Client: What chemical problem does a nanobody face on this DUF4440 domain-containing protein from Gammaproteobacteria?

Consultant: The site consists mostly of beta strands, where greasy side chains lie among acids and bases. A binder has to cover the nonpolar patches without stranding the charges beside them.

Client: The target sequence is MSDLSDIKKTREHWYTAYFQGDTDVLQKIEASDFYVTSPKGKEDRVTRYDTIKQAMEKGKWFKTSITLEEDALEYLLNDRKAMVLGHGRTIENGAPLLEMAFEEKWVKSKSGWQVQALHLNKVS

The starting nanobody is EVQLVESGGGLVQAGGSLRLSCVASGIIISTRVMAWYRQPPGNERDWVATIREDDIFYADSVKGRFTVSRDNAKNTLYLQMNSLEPEDTATYYCWDHYNKIWGQGTLVTVSS

Consultant: I number each chain sequentially, without an antibody numbering scheme. All structures and outcomes here are computed predictions, unsupported by experiment. Each design is compared with its parent, the best design up to that point.

Client: What happens with D to P at position 55 in CDR2, together with N to H at position 99 in CDR3?

Consultant: The pair is predicted to destabilize the complex severely. The binder's D55 forms salt bridges with the target's K81 and K105, while its N99 has no consistent partner. The new design has no reliable pose. Losing the acid may matter, but neither substitution can be blamed separately.

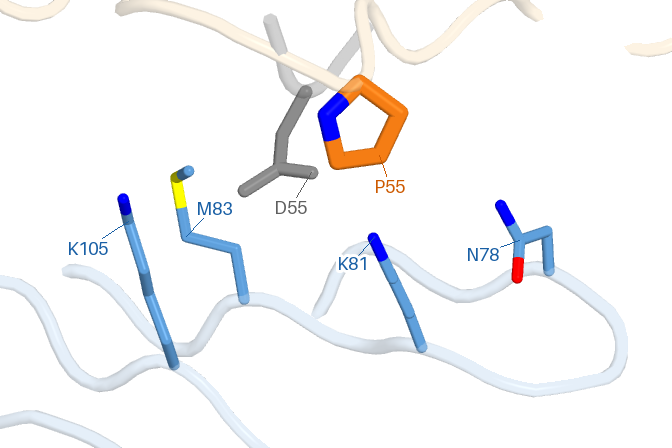
D to P at binder position 55, with the old side chain gray, the new one orange, and target residues N78, K81, M83 and K105 blue. Each close-up shows one of several predicted models, with close polar atoms joined by dashes; the text counts only contacts that most of the models share.

Client: And D to V at position 55, alone?

Consultant: The modelled interface deteriorates. Valine gives up the salt bridges and finds no lasting contact, and the binder's R52 stops packing against the target's H119. A short nonpolar branch apparently offers nothing in exchange for the charge.

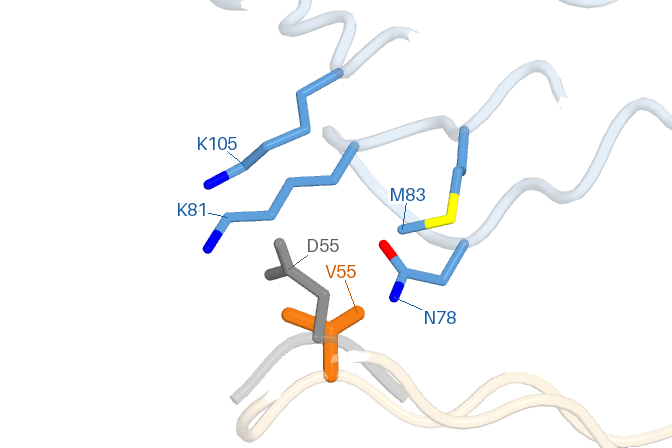
D to V at binder position 55, near target N78, K81, M83 and K105.

Client: What about D to S at position 55, which stays polar?

Consultant: That is predicted to destabilize the complex greatly, leaving no trustworthy pose. Serine cannot form salt bridges with the target's lysines, so polarity alone seems a poor replacement for the acid.

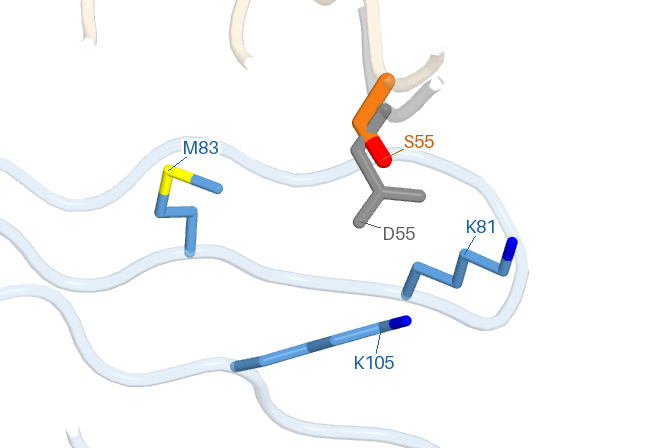
D to S at binder position 55, beside target K81, M83 and K105.

Client: Next door in CDR2, how does I to F at position 56 fare?

Consultant: The modelled interface is about as good as before. Isoleucine only grazes the target's N78, and the new design makes a backbone hydrogen bond to it, which needs no particular side chain. Meanwhile, binder F57 and Y98 lose packing against target K81 and E103, respectively. The parent stays.

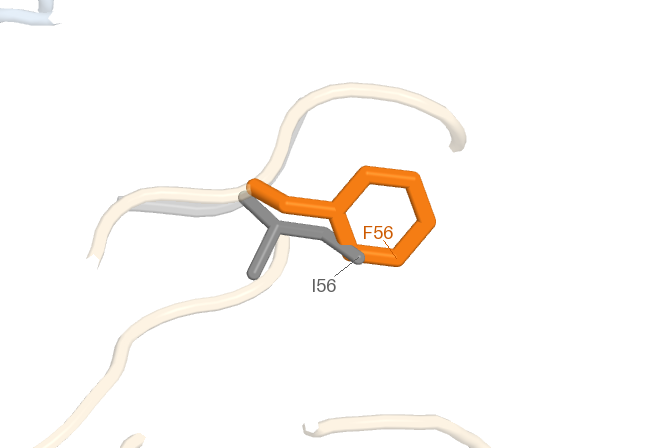
I to F at binder position 56, with no target residue near enough to draw.

Client: And F to H at position 57, also in CDR2?

Consultant: The modelled interface deteriorates sharply. Phenylalanine lies across the target's L76, L77, N78, K81, A82 and M83, whereas histidine yields no dependable pose. Its smaller, more polar ring probably suits this largely greasy patch poorly.

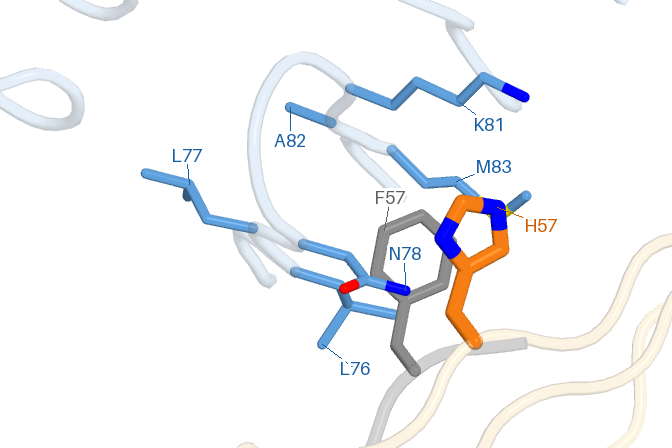
F to H at binder position 57, among target L76, L77, N78, K81, A82 and M83.

Client: How does F to Y at position 57 compare?

Consultant: Predicted stability is essentially unchanged. Tyrosine loses the target's N78 and K81 but still covers L76, L77, A82 and M83, suggesting that a benzene ring over these nonpolar residues is what counts. F57 remains.

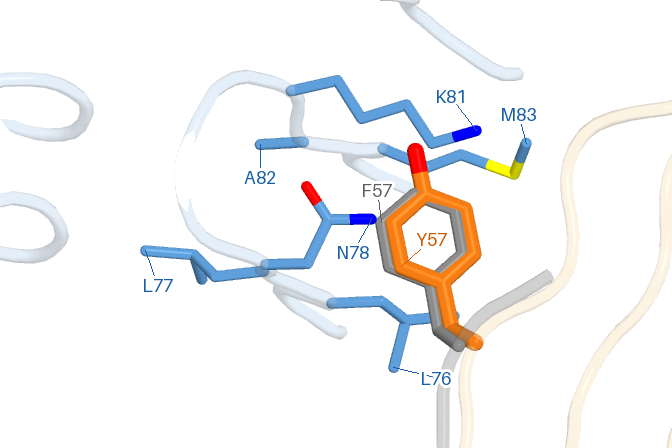
F to Y at binder position 57, with target L76, L77, N78, K81, A82 and M83.

Client: In CDR3, what does H to F at position 97 do?

Consultant: It is predicted to stabilize the complex, and this design becomes the parent. Histidine packs against the target's L85 and G86 and hydrogen bonds to H87 and the F102 backbone. Phenylalanine trades those bonds for broader packing over L85, G86, H87 and A101. Glycine has no side chain, so it plausibly leaves room for a flat, nonpolar ring to settle against the strand.

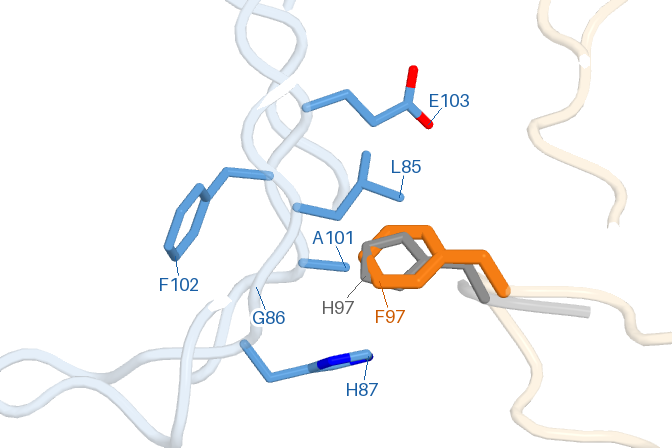
H to F at binder position 97, by target L85, G86, H87, A101 and F102.

Client: Further along CDR3, what about K to R at position 100?

Consultant: The modelled interface holds level. Lysine rests against the target's H87. Arginine keeps that contact, adds a hydrogen bond to it and forms a salt bridge with target D71. The cost of shedding water may offset those gains, and K100 stays.

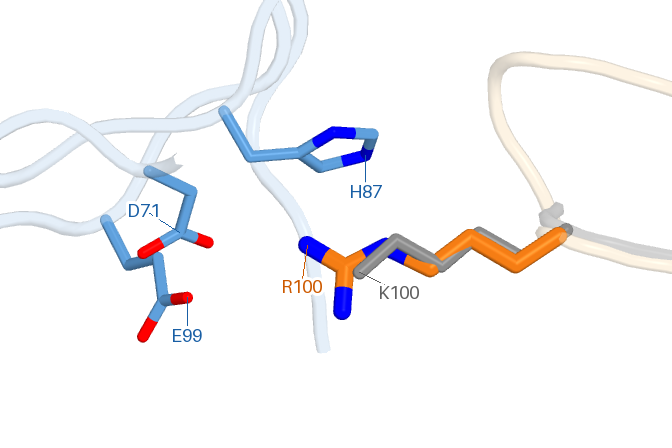
K to R at binder position 100, near target D71, H87 and E99.

Client: Suppose we combine D to W at position 55 with N to F at position 99?

Consultant: The modelled interface improves, and both substitutions carry forward. Tryptophan replaces the salt bridges with packing against the target's K81, M83, K105 and V107; lysine's hydrocarbon stem can support a ring. The binder's E53 now pairs with K105, although its R52 sits near that like charge and loses packing on target H119. F99, like the asparagine, has no consistent contact. The visible changes center on position 55, but the credit belongs to the pair.

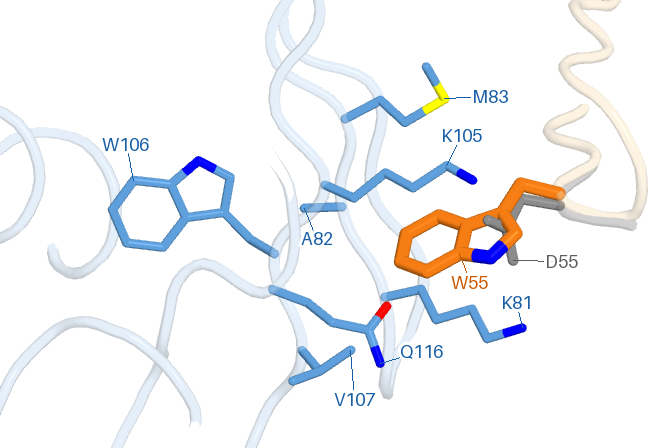
D to W at binder position 55, among target K81, M83, K105 and V107.

Client: From that parent, how does W to M at position 55 do?

Consultant: It is predicted to destabilize the complex. Methionine still touches the target's K81, M83 and K105 but misses V107. A slim, flexible chain probably cannot cover the patch as the broad indole ring does.

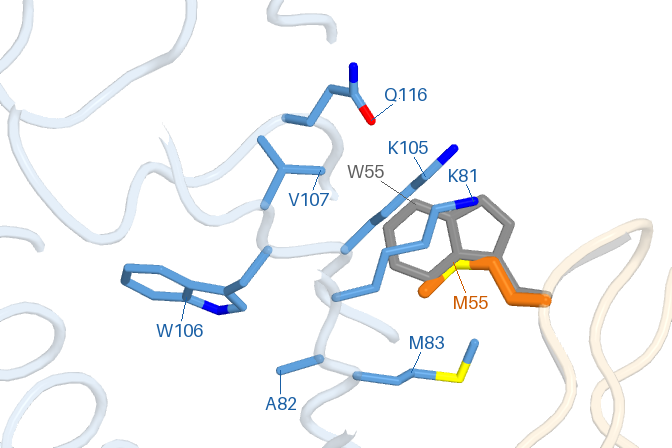
W to M at binder position 55, with target K81, M83, K105 and V107.

Client: And F to D at position 97?

Consultant: The modelled interface deteriorates badly. Packing on the target's L85, G86, H87 and A101 disappears, and the new acid lies near target E74, where repulsion is likely. The binder's Y98 and K100 also lose their hold on H87.

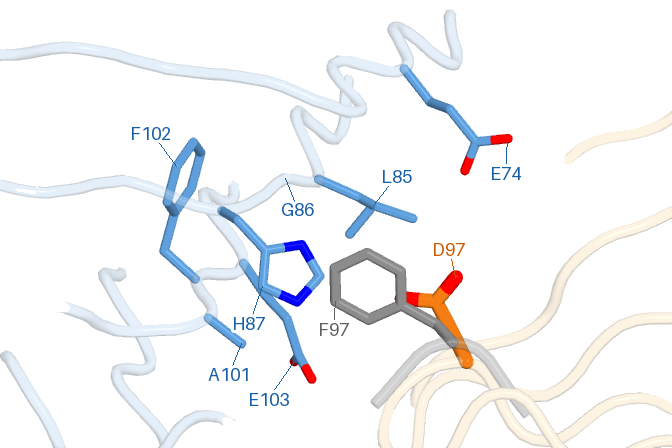
F to D at binder position 97, near target E74, L85, G86, H87 and A101.

Client: What does K to R at position 100 do in the present parent?

Consultant: It leaves predicted stability much the same. Arginine again adds a salt bridge to target D71 and a hydrogen bond to H87, while binder F57 and F97 pick up target N78 and F102, respectively. Extra contacts need not mean a better design, and lysine is retained.

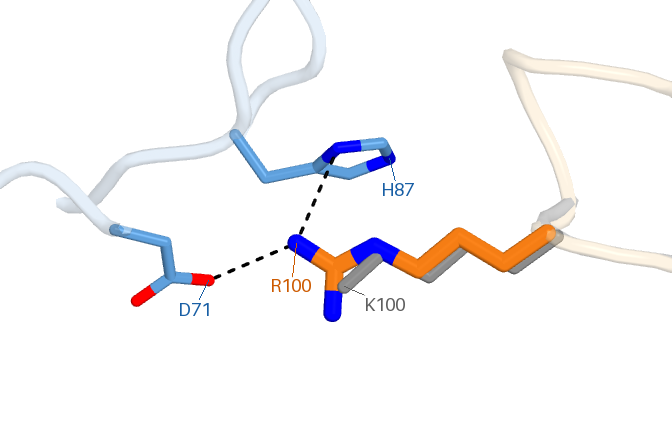
K to R at binder position 100, beside target D71 and H87.

Client: What about another aromatic, W to Y at position 55?

Consultant: This substitution is predicted to destabilize the complex. Tyrosine packs on the target's K81, A82, M83 and K105 and hydrogen bonds to the W106 backbone. Binder R52 regains target H119, and binder D54 makes a backbone hydrogen bond to K81. However, the contact with V107 goes, as does binder F97's with target A101. I infer that the added bonds cannot replace tryptophan's coverage.

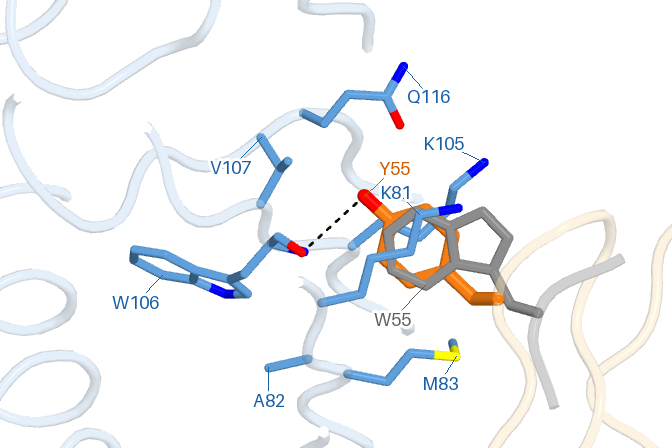
W to Y at binder position 55, among target K81, A82, M83, K105, W106 and V107.

Client: Over in CDR1, what follows from V to N at position 33?

Consultant: The modelled interface neither improves nor deteriorates appreciably. Valine packs against the target's L85 and E103, while asparagine hydrogen bonds to E103 instead. At this border between grease and charge, either seems acceptable. V33 stays.

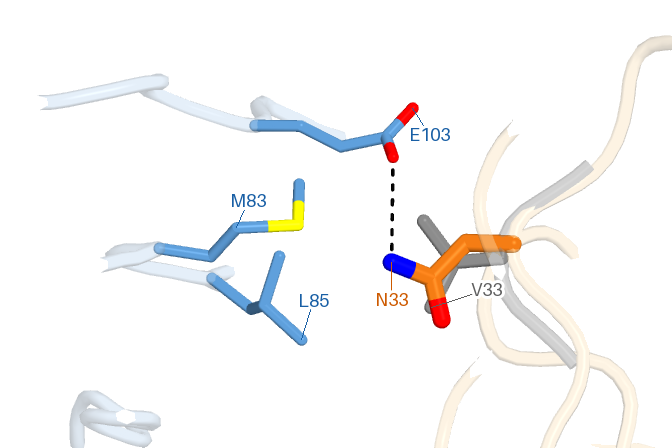
V to N at binder position 33, near target M83, L85 and E103.

Client: And F to L at position 97, which keeps it hydrophobic?

Consultant: A large destabilization of the complex is predicted. Leucine reaches only the target's L85, leaving G86, H87 and A101, and binder Y98 loses its backbone hydrogen bond to H87. The spot seems to need a flat shape as well as hydrophobicity.

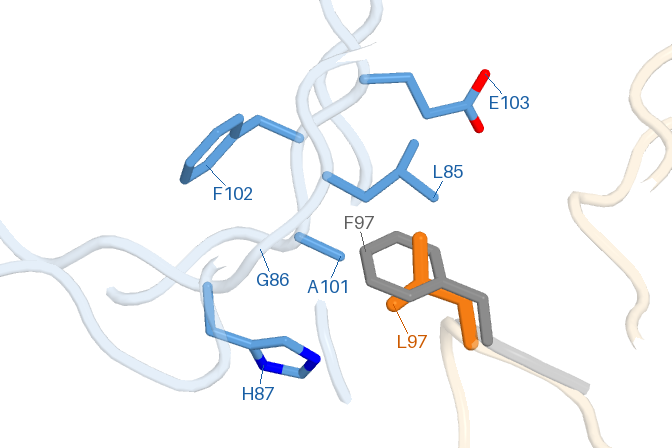
F to L at binder position 97, with target L85, G86, H87 and A101.

Client: How about W to L at position 55?

Consultant: The modelled interface deteriorates. Leucine keeps the target's K81, M83 and K105, but binder E53 loses its salt bridge to K105. Like methionine and tyrosine, leucine misses target V107, which supports the idea that tryptophan's reach matters.

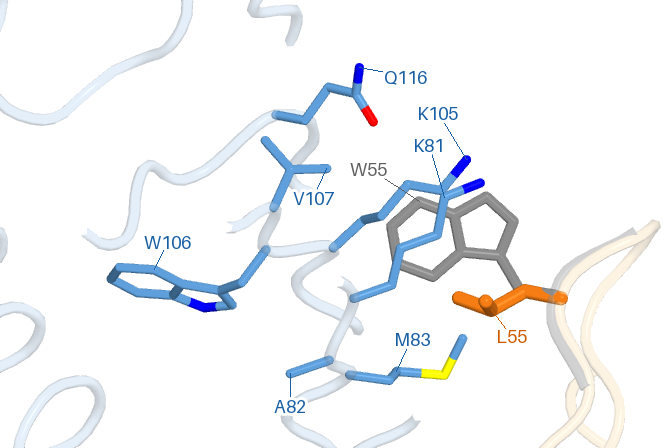
W to L at binder position 55, by target K81, M83, K105 and V107.

Client: What does Y to T at position 98 in CDR3 do?

Consultant: It is predicted to stabilize the complex, giving a new parent. Threonine keeps the backbone hydrogen bond to the target's H87 and the packing on A101, but gives up tyrosine's contact with N121 and its bond to the K122 backbone. Elsewhere, binder R52 recovers its packing and hydrogen bond with target H119, and binder F99 now rests on target V123. The smaller side chain may let its neighbors settle more closely.

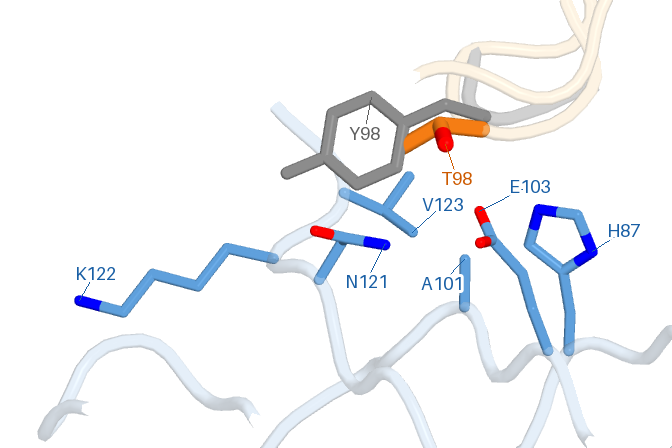
Y to T at binder position 98, among target H87, A101, N121, K122 and V123.

Client: And F to V at position 97?

Consultant: The modelled interface deteriorates. In this parent, phenylalanine covers the target's L85, G86, H87 and E103, with a backbone hydrogen bond to H87. Valine merely brushes E74 and L85. Binder T98 gains target E103 and N121 but loses A101, which apparently cannot make up for the missing ring.

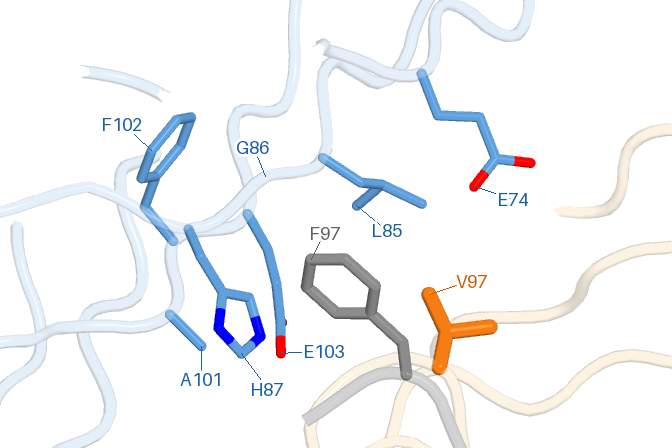
F to V at binder position 97, near target E74, L85, G86, H87 and E103.

Client: Which design comes out best overall?

Consultant: The one combining D to W at position 55, H to F at 97, Y to T at 98 and N to F at 99. Its modelled interface is confident and greatly improved over the start.

Its sequence is EVQLVESGGGLVQAGGSLRLSCVASGIIISTRVMAWYRQPPGNERDWVATIREDWIFYADSVKGRFTVSRDNAKNTLYLQMNSLEPEDTATYYCWDFTFKIWGQGTLVTVSS

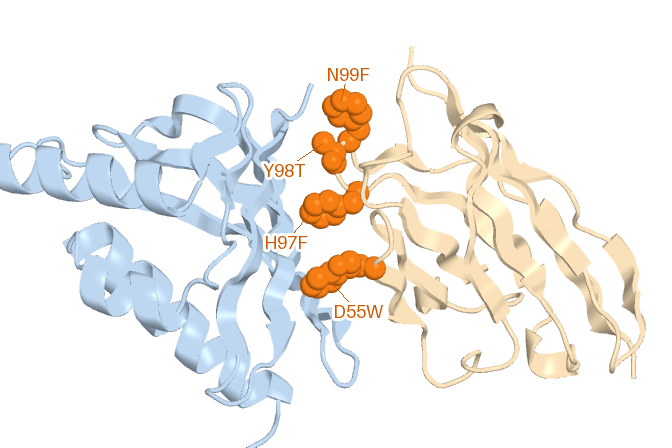
The whole final complex, with the target pale blue, the binder pale orange, and side chains that differ from the start as orange spheres.

Client: So what does this target want from a binder?

Consultant: The predictions favor aromatic rings at binder positions 55, 57 and 97. Position 55 does best with tryptophan, spanning the target's K81, M83, K105 and V107. Position 57 takes phenylalanine or tyrosine over target L76, L77, A82 and M83, and position 97 prefers phenylalanine against target L85, G86 and H87.

Around these, threonine is favored over tyrosine at binder position 98. Binder R52 and E53 pair with target E103 and K105, respectively, though neither is varied, and F99's own contribution is unresolved. Positions 33, 56 and 100 tolerate the alternatives tried.

The predictions argue against histidine at 57, an acid or a branched aliphatic side chain at 97, and removing the acid at 55 without supplying broad packing in its place.